Antibody Fv variants against MraZ

The target was the transcriptional regulator MraZ from Deinococcus radiodurans.

Target sequence: MPFGEYPYTIDDKGRVVMPPAFREFVEDGLILTRGMEGCLYAFPLPGWKRVEEQLEGLPLTDAGSRAFVRFFYSGASKARLDNQSRVSIPQTLRAFAGLDSDVIVAGAPGRLEFWNPQRWEAAIAAVQAEPPQPDLLANFVA

Starting Fv, numbered sequentially along each chain: VH: QITLKESGPTLVKPTQTLTLTCTVSGFSRGIRAVHWIRQPPGKALEWLGVIYGNGDTDYNAAFMSRLTITKDNSKNQVVLTMNNMDPVDTATYYCARDGDYHDGPAYWGQGTLVTVSS VL: DIQMTQSPSSLSASVGDRVTITCKASQDVKHNVAWYQQKPGKAPKLLIYDASTRATGVPDRFSGSGYGTDFTFTISSLQPEDIATYFCQQHWGLRDTFGQGTKLEIK

Structure prediction before any mutation:
């Protein structure tokens, strides 16, 4: 499970050094795509199979489901770390997530996330201002 | 330098189970993703499946009901098990490893011809 | 599954000729296409990956191009040792697929 957040920079070719803590998690490749909150999601290539299975389970007759699948799949880009442990982020994904020079690389269950720092700050502030309801957290702590 | 070598039986009877072993050597970054690919005589290459560094697998849907790929990191071995062999499964079987910095098979074994006949 | 349709199925050319082989993917695979050379009785050898990047030790006469669904492999000046079958392969999905091959012969 990847966890933690790491501030990094993106170079003029759209490359971000992968934090050492996350390198093994994505050593066999990764899928970059649009995240739900204006960030990017990165799934390790083996883990993408589970994501595909979940997406295939959505009802094809539902317009919302088709739109979501389209949003997720059409934005996907396969990537791998280079010999300097960097990942190249396509311009379309950088534009979507507002990635210019600074980026937060964060762990999440089963994935990594790439965030514009201001959006990251706003997302954290939003949770502090309106915490999850108690019943949502009931099974969270063993 | 990275090398791969397939080993196992070259003749199998119909309905029997094929077990092939791929030994991976010469690497500095672990086994990495290893594929099994076969080629029937005179025909195109057919991808069978992959096992990743973390042990997760994915299989060609046409074979997934009778195909298992496992690995033993202590022996640097990847094992293909294929149940219920049929004469149409006669092929040269290859193992191949991903490149260090790109996806897809970069380093191939020499292959082993497996003949399925009674 | 992503189908890779390769053409031509065979071709014959003279030493020094420019040879072009094409491959069409049934869906967008971005730049995730590789090209292999297979000589009789031998394992495939990777020539090009990520559509256009030559593998280590591959001569300059081999090149690739394309993005999305349409891909091209070129031998700029055919040499006698280039007699082989050539395969394209997509590696976009988790489940690789190969083209049916192009058998190249020298006149």
């Amino acid at each position: 499970m990847p966890f933690g957040e790491y501030p990094y920079t993106i170079d003029d070719k759209g490359r971000v050094v992968m934090p050492p803590a996350f390198r093994e998690f994505v050593e066999d490749g990764l899928i970059l795509t649009r995240g739900m909150e204006g960030c990017l999601y990165a799934f390790p290539l083996p883990g993408w199979k589970r994501v595909e299975e979940q997406l295939e389970g959505l009802p094809l007759t539902d317009a919302g489901s088709r739109a979501f699948v389209r949003f997720f799949y059409s934005g996907a880009s396969k990537a791998r770390l280079d010999n300097q442990s960097r990942v190249s982020i396509p311009q379309t994904l950088r534009a979507f997530a507002g990635l210019d020079s600074d980026v937060i690389v964060a762990g999440a269950p089963g994935r990594l996330e790439f965030w514009n720092p201001q959006r990251w700050e706003a997302a954290i502030a939003a949770v502090q201002a309106e915490p999850p309801q108690p019943d949502l957290l009931a099974n969270f702590v063993a | 330098q990275i090398t791969l070598k397939e080993s196992g039986p070259t003749l199998v009877k119909p309905t029997q189970t094929l077990t092939l072993t791929c030994t991976v050597s010469g690497f500095s970054r672990g086994i990495r993703a290893v594929h099994w690919i076969r080629q029937p005589p005179g025909k195109a290459l057919e991808w069978l499946g992959v096992i990743y560094g973390n042990g997760d697998t994915d299989y060609n849907a046409a074979f997934m009901s009778r195909l298992t790929i496992t690995k033993d990191n202590s022996k640097n071995q990847v094992v293909l098990t294929m149940n219920n062999m049929d004469p149409v499964d006669t092929a040269t079987y290859y193992c191949a490893r991903d490149g260090d910095y790109h996806d897809g098979p970069a380093y191939w074994g020499q292959g082993t011809l497996v003949t399925v006949s009674s | 599954d992503i189908q890779m349709t390769q053409s031509p199925s065979s071709l014959s050319a003279s030493v020094g000729d420019r040879v072009t082989i094409t491959c069409k993917a049934s869906q967008d695979v971005k730049h995730n296409v590789a090209w292999y050379q297979q000589k009789p009785g031998k394992a495939p050898k990777l020539l090009i990956y990520d559509a256009s990047t030559r593998a280590t030790g591959v001569p300059d006469r081999f090149s690739g191009s394309g993005y999305g669904t349409d891909f091209t492999f070129t031998i700029s000046s055919l040499q006698p040792e280039d007699i082989a079958t050539y395969f394209c392969q997509q590696h976009w999905g988790l489940r690789d697929t190969f083209g049916q091959g192009t058998k190249l012969e020298i006149k």

Every structure and binding outcome described here came from computation rather than experiment.

1. The entry for heavy p.Asp98Gln / light p.Asn32Asp listed its predicted effect on binding as strongly unfavorable. Heavy Asp98, in CDR-H3, had formed a salt bridge with target Arg80, while light Asn32, in CDR-L1, had no consistent contact. The variant could not be placed reliably on the target. Losing the bridge was a plausible cause, though the changes were not separated. The starting design remained the parent sequence.

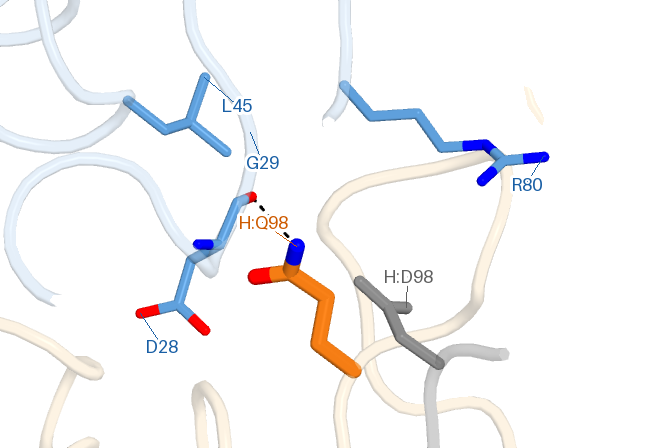
Heavy p.Asp98Gln, with the old side chain in gray, the new one in orange, and target Asp28, Gly29, Leu45 and Arg80 in blue. These views use one predicted model apiece and draw its polar contacts as dashes; the text follows the consensus of the predictions, so the two can differ.

2. Heavy p.Tyr52Val / light p.His91Arg: a better predicted binder. In CDR-H2, heavy Val52 kept tyrosine's contact with target Asp28 but lost target Pro46. In CDR-L3, light Arg91 preserved a backbone hydrogen bond to target Lys78, while bringing positive charge close to target Lys78 and Arg80. The benefit may have come from new contacts elsewhere: heavy Arg32 with target Glu27, light Lys30 with target Ser74, and light Asn32 with target Lys78. Both changes were carried forward.

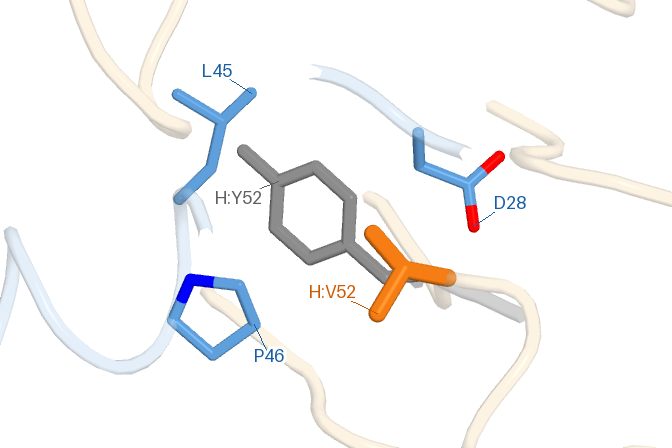
Heavy p.Tyr52Val with target Asp28, Leu45 and Pro46.

3. Status of heavy p.Ala33Lys / light p.Trp92Val: predicted affinity greatly diminished versus the parent sequence. Heavy Ala33, in CDR-H1, had rested against target Asp28 with a backbone hydrogen bond. Light Trp92, in CDR-L3, had contacted target Ile31, Trp48 and Ala76 and hydrogen-bonded to target Glu52. No dependable complex emerged, perhaps through crowding by lysine, loss of the large ring, or both.

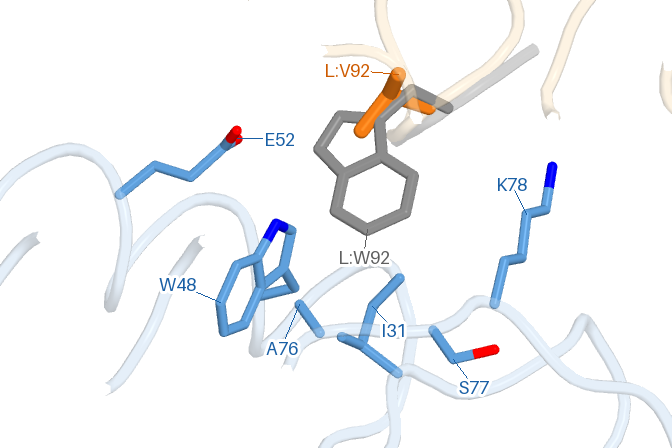
Light p.Trp92Val with target Ile31, Trp48, Glu52 and Ala76.

4. The verdict on heavy p.Arg32Lys / heavy p.Asp103Ser was strongly destabilizing for modelled binding. Heavy Arg32, in CDR-H1, had held target Glu27 by packing and a hydrogen bond, and target Asp28 by a salt bridge. Lysine kept only the like-charge approach to target Arg80. In CDR-H3, serine merely grazed target Lys78 and Arg80, both previously bridged by heavy Asp103. Either loss could have mattered.

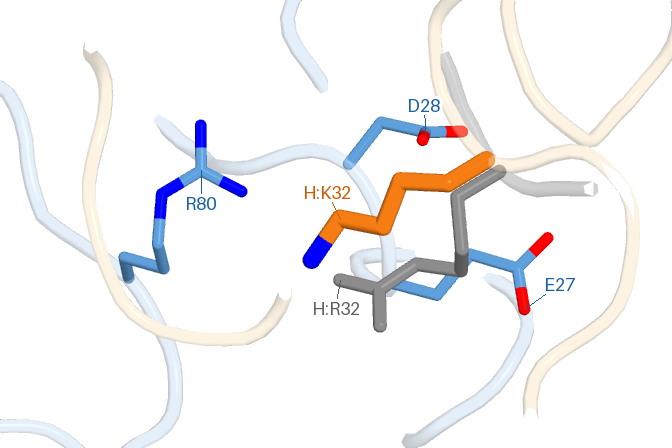
Heavy p.Arg32Lys with target Glu27, Asp28 and Arg80.

5. The entry for heavy p.Val52Phe listed its computed effect on binding as favorable. Valine had reached only target Asp28, whereas phenylalanine also covered target Leu45 and Pro46, nonpolar helix residues suited to an aromatic ring. Heavy Asn54 gained contact with target Pro46, and light Leu94 with target Trp48. The added packing apparently outweighed losses elsewhere, including the bridge from heavy Asp103 to target Arg80. This variant became the parent sequence.

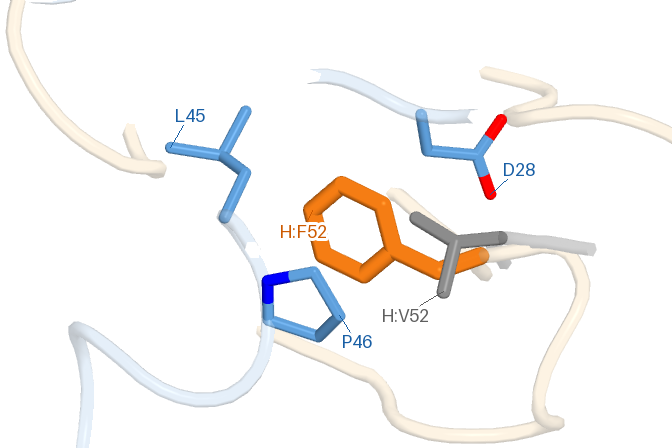
Heavy p.Val52Phe with target Asp28, Leu45 and Pro46.

6. Heavy p.Gly30Arg / light p.Leu94Val: a better binder in the model. Where glycine had lacked a regular partner, heavy Arg30 in CDR-H1 formed salt bridges with target Glu24 and Glu27. In CDR-L3, light Val94 kept leucine's contact with target Leu45 but gave up target Pro46, Trp48 and Lys49. Charge pairing offered a plausible explanation, but neither change was tested alone. Both entered the parent sequence.

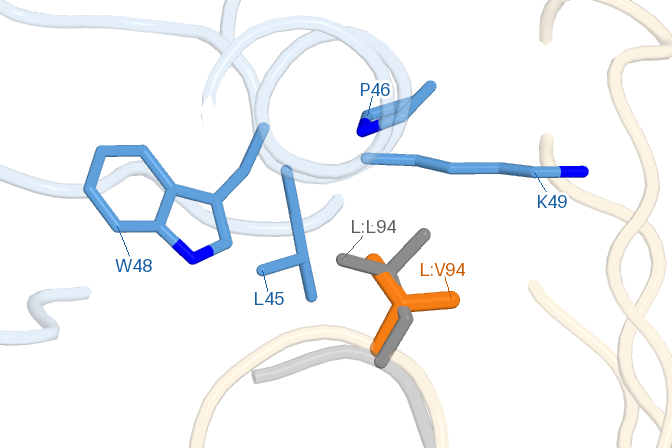
Light p.Leu94Val with target Leu45, Pro46, Trp48 and Lys49.

7. Status of heavy p.Phe52Thr / heavy p.Tyr101Gln: expected affinity sharply diminished versus the parent sequence. Heavy Phe52 had covered target Asp28, Leu45 and Pro46, and heavy Tyr101, in CDR-H3, had lain against target loop residues Asp82 and Asn83. With both rings replaced by smaller polar groups, the binding arrangement became uncertain, possibly for lack of packing surface.

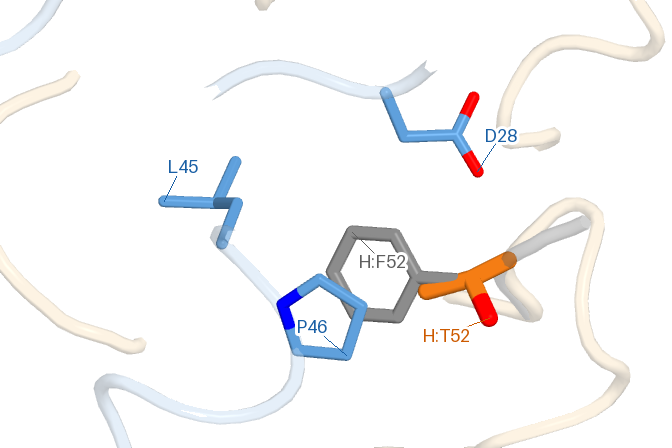
Heavy p.Phe52Thr laid onto the parent's pose, with target Asp28, Leu45 and Pro46.

8. For heavy p.Ala33Arg / heavy p.Gly99Asp, the computed verdict was strongly destabilizing for binding. Heavy Arg33 still contacted target Asp28, as alanine had, but placed positive charge near target Lys78 and Arg80. In CDR-H3, heavy Asp99 made a backbone hydrogen bond to target Arg80, which glycine had only brushed, yet heavy Asp98 lost its bridge to that residue. Repulsion and the broken bridge may both have contributed.

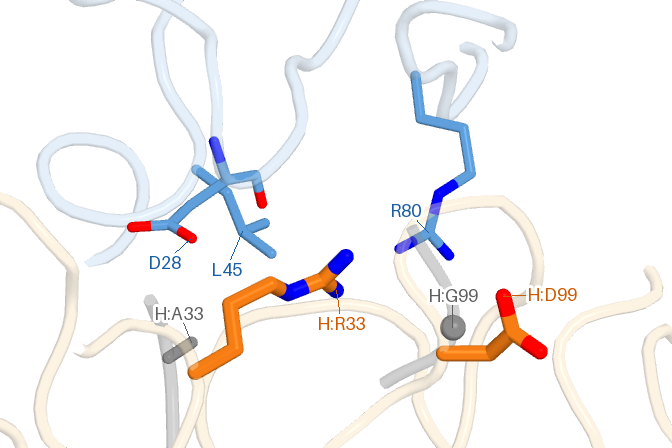
Heavy p.Ala33Arg / heavy p.Gly99Asp with target Asp28, Leu45 and Arg80.

9. The entry for light p.Trp92His listed its predicted effect on binding as strongly unfavorable. In this parent sequence, light Trp92 spanned target Ile31, Trp48, Tyr73, Ala76, Ser77 and Lys78, and hydrogen-bonded to target Tyr73. Histidine yielded no trustworthy placement, suggesting that a smaller, more polar ring could not cover this broad, partly hydrophobic patch.

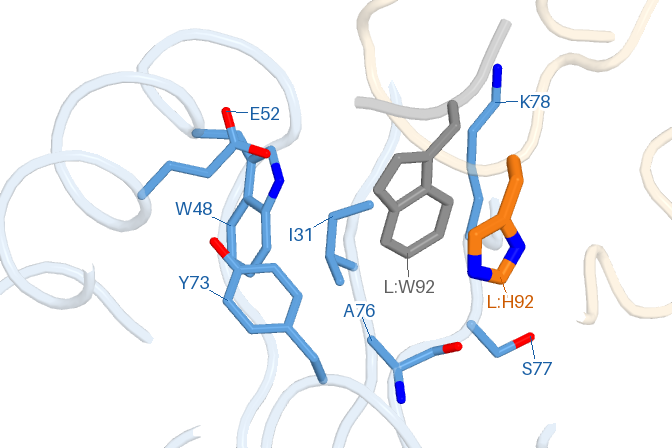
Light p.Trp92His with target Ile31, Trp48, Tyr73 and Ala76.

10. Heavy p.Asp58Gly: essentially no change in predicted binding. Heavy Asp58, in CDR-H2, had formed a salt bridge with target Lys49, and glycine made no lasting contact. That lysine instead gained a backbone hydrogen bond with heavy Thr57 and packing from light Val94, while light Arg95 no longer sat close to it. These shifts may have compensated. The change was not kept.

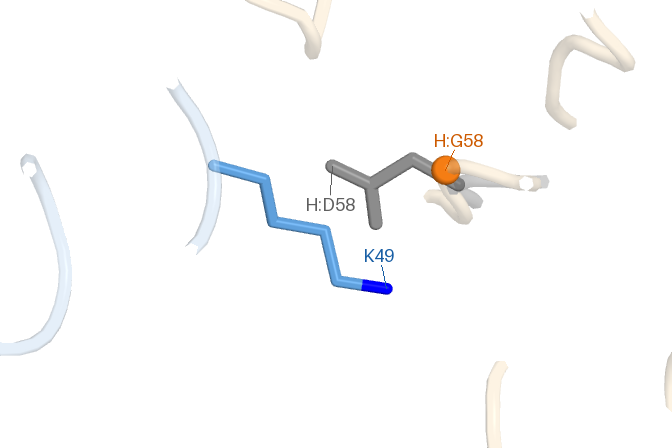
Heavy p.Asp58Gly with target Lys49.

11. Status of heavy p.Asp103Gly / light p.Arg91Glu: modelled affinity far below that of the parent sequence. Glycine removed the packing and salt bridge between heavy Asp103 and target Lys78. Light Glu91 relieved a like-charge approach to that lysine but formed no replacement bridge, and both new residues made only backbone hydrogen bonds to it. An acid nearby apparently could not substitute for one positioned to pair.

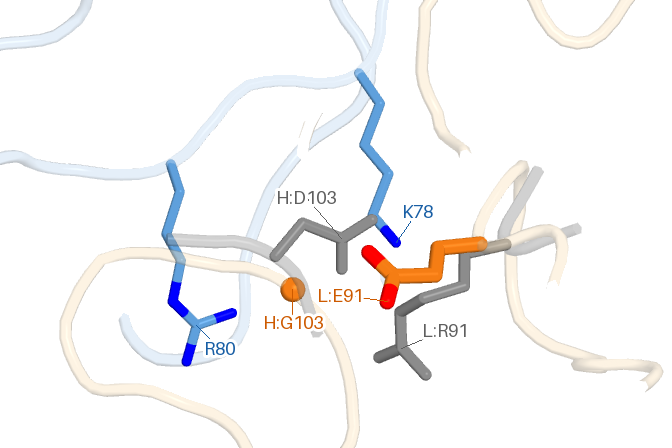
Heavy p.Asp103Gly / light p.Arg91Glu with target Lys78 and Arg80.

12. The verdict on heavy p.Arg32Tyr was strongly destabilizing for predicted binding. Arginine had bridged to target Asp28 and hydrogen-bonded to the backbone of target Glu27. With tyrosine, no convincing complex was found. This acidic loop seemed to favor arginine's charged, multiply hydrogen-bonding tip, consistent with the contacts lysine lost in trial 4.

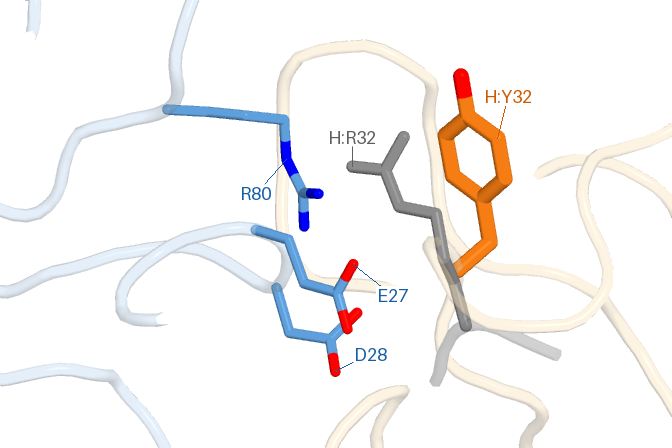
Heavy p.Arg32Tyr laid onto the parent's pose, with target Glu27, Asp28 and Arg80.

13. The entry for heavy p.Asp98Gln listed its expected effect on binding as strongly unfavorable. The salt bridge to target Arg80 gave way to a hydrogen bond with the backbone of target Asp28, and some light-chain contacts also lapsed. Isolated from its partner in trial 1, this change suggested that a neutral amide could not stand in for the charge.

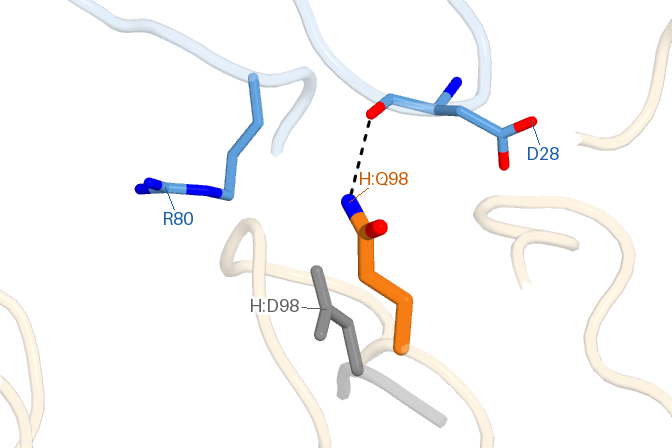
Heavy p.Asp98Gln with target Asp28 and Arg80.

14. Light p.Arg91Gly: a worse predicted binder. Glycine kept the backbone hydrogen bond to target Lys78 and removed the neighboring positive charge, so local contacts did not explain the decline. The effect may have been indirect, since heavy Arg32 lost its packing against target Glu27 and light Trp92 its hydrogen bond to target Tyr73.

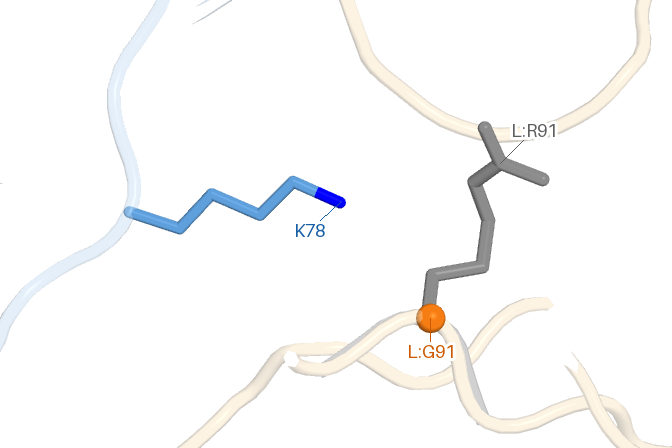
Light p.Arg91Gly with target Lys78.

15. Status of light p.Asn32Glu: computed affinity greatly diminished versus the parent sequence. Glutamate lay against target Lys78, as asparagine had, without forming a salt bridge. Elsewhere, heavy Arg30 lost its hold on target Glu24, and heavy Arg32 its packing against target Glu27. The local contact offered no explanation, though the Fv may have shifted as a whole.

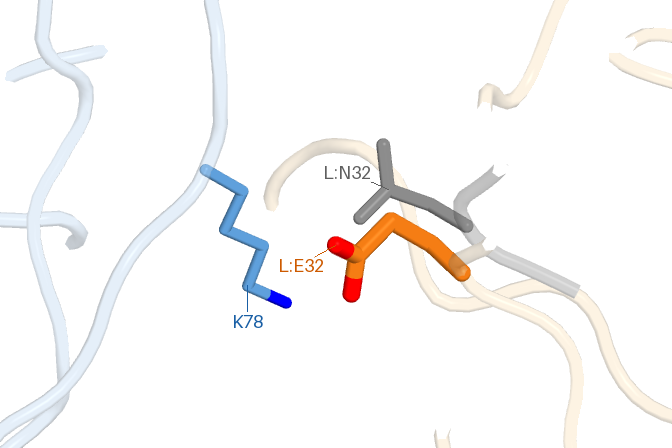
Light p.Asn32Glu with target Lys78.

16. For light p.Trp92Tyr, the predicted verdict was strongly destabilizing for binding. Tryptophan's extensive packing and hydrogen bond shrank to glancing contact with target Tyr73 and Ala76, and light Lys30 and Asn32 lost their contacts too. As with histidine, aromatic character alone seemed insufficient without the larger fused ring.

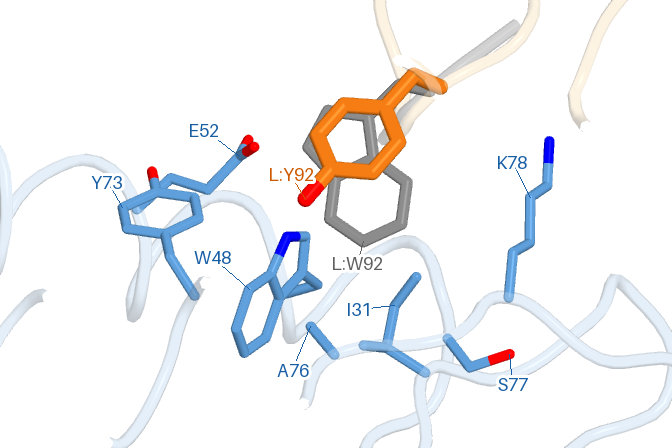
Light p.Trp92Tyr with target Ile31, Trp48, Tyr73 and Ala76.

The best design was that of trial 6, which had a confidently modelled interface and was predicted to bind far better than the start. It carried heavy p.Gly30Arg / heavy p.Tyr52Phe / light p.His91Arg / light p.Leu94Val.

Final sequence: VH: QITLKESGPTLVKPTQTLTLTCTVSGFSRRIRAVHWIRQPPGKALEWLGVIFGNGDTDYNAAFMSRLTITKDNSKNQVVLTMNNMDPVDTATYYCARDGDYHDGPAYWGQGTLVTVSS VL: DIQMTQSPSSLSASVGDRVTITCKASQDVKHNVAWYQQKPGKAPKLLIYDASTRATGVPDRFSGSGYGTDFTFTISSLQPEDIATYFCQQRWGVRDTFGQGTKLEIK

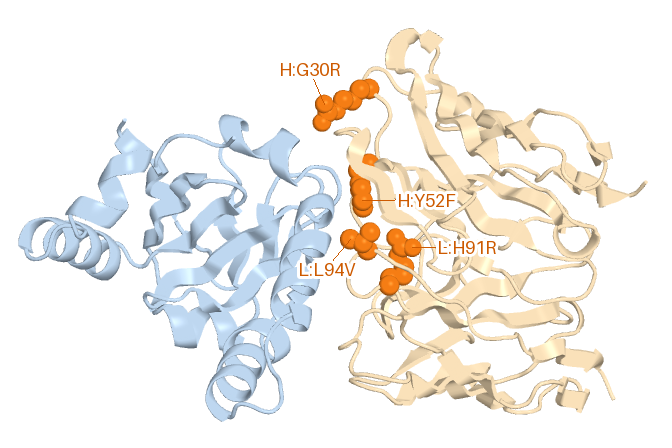
The whole final complex, with the target in pale blue, the Fv in pale orange and side chains differing from the start as orange spheres.

Overall, the predictions favored matched charges alongside aromatic packing. Single changes supported arginine at heavy 32 for target Glu27 and Asp28, aspartate at heavy 98 for target Arg80, phenylalanine at heavy 52 for target Leu45 and Pro46, and tryptophan at light 92 for the patch around target Trp48 and Tyr73. Beside target Lys78, they favored asparagine over glutamate at light 32 and arginine over glycine at light 91. Paired changes gave less direct support for arginine at heavy 30, a small residue at heavy 33, tyrosine at heavy 101 and aspartate at heavy 103, while the bridge from heavy Asp58 appeared dispensable. The predictions argued against shrinking light Trp92, neutralizing heavy Asp98 or Asp103, putting long basic side chains at heavy 33, and adding light-chain acids merely because target Lys78 was near.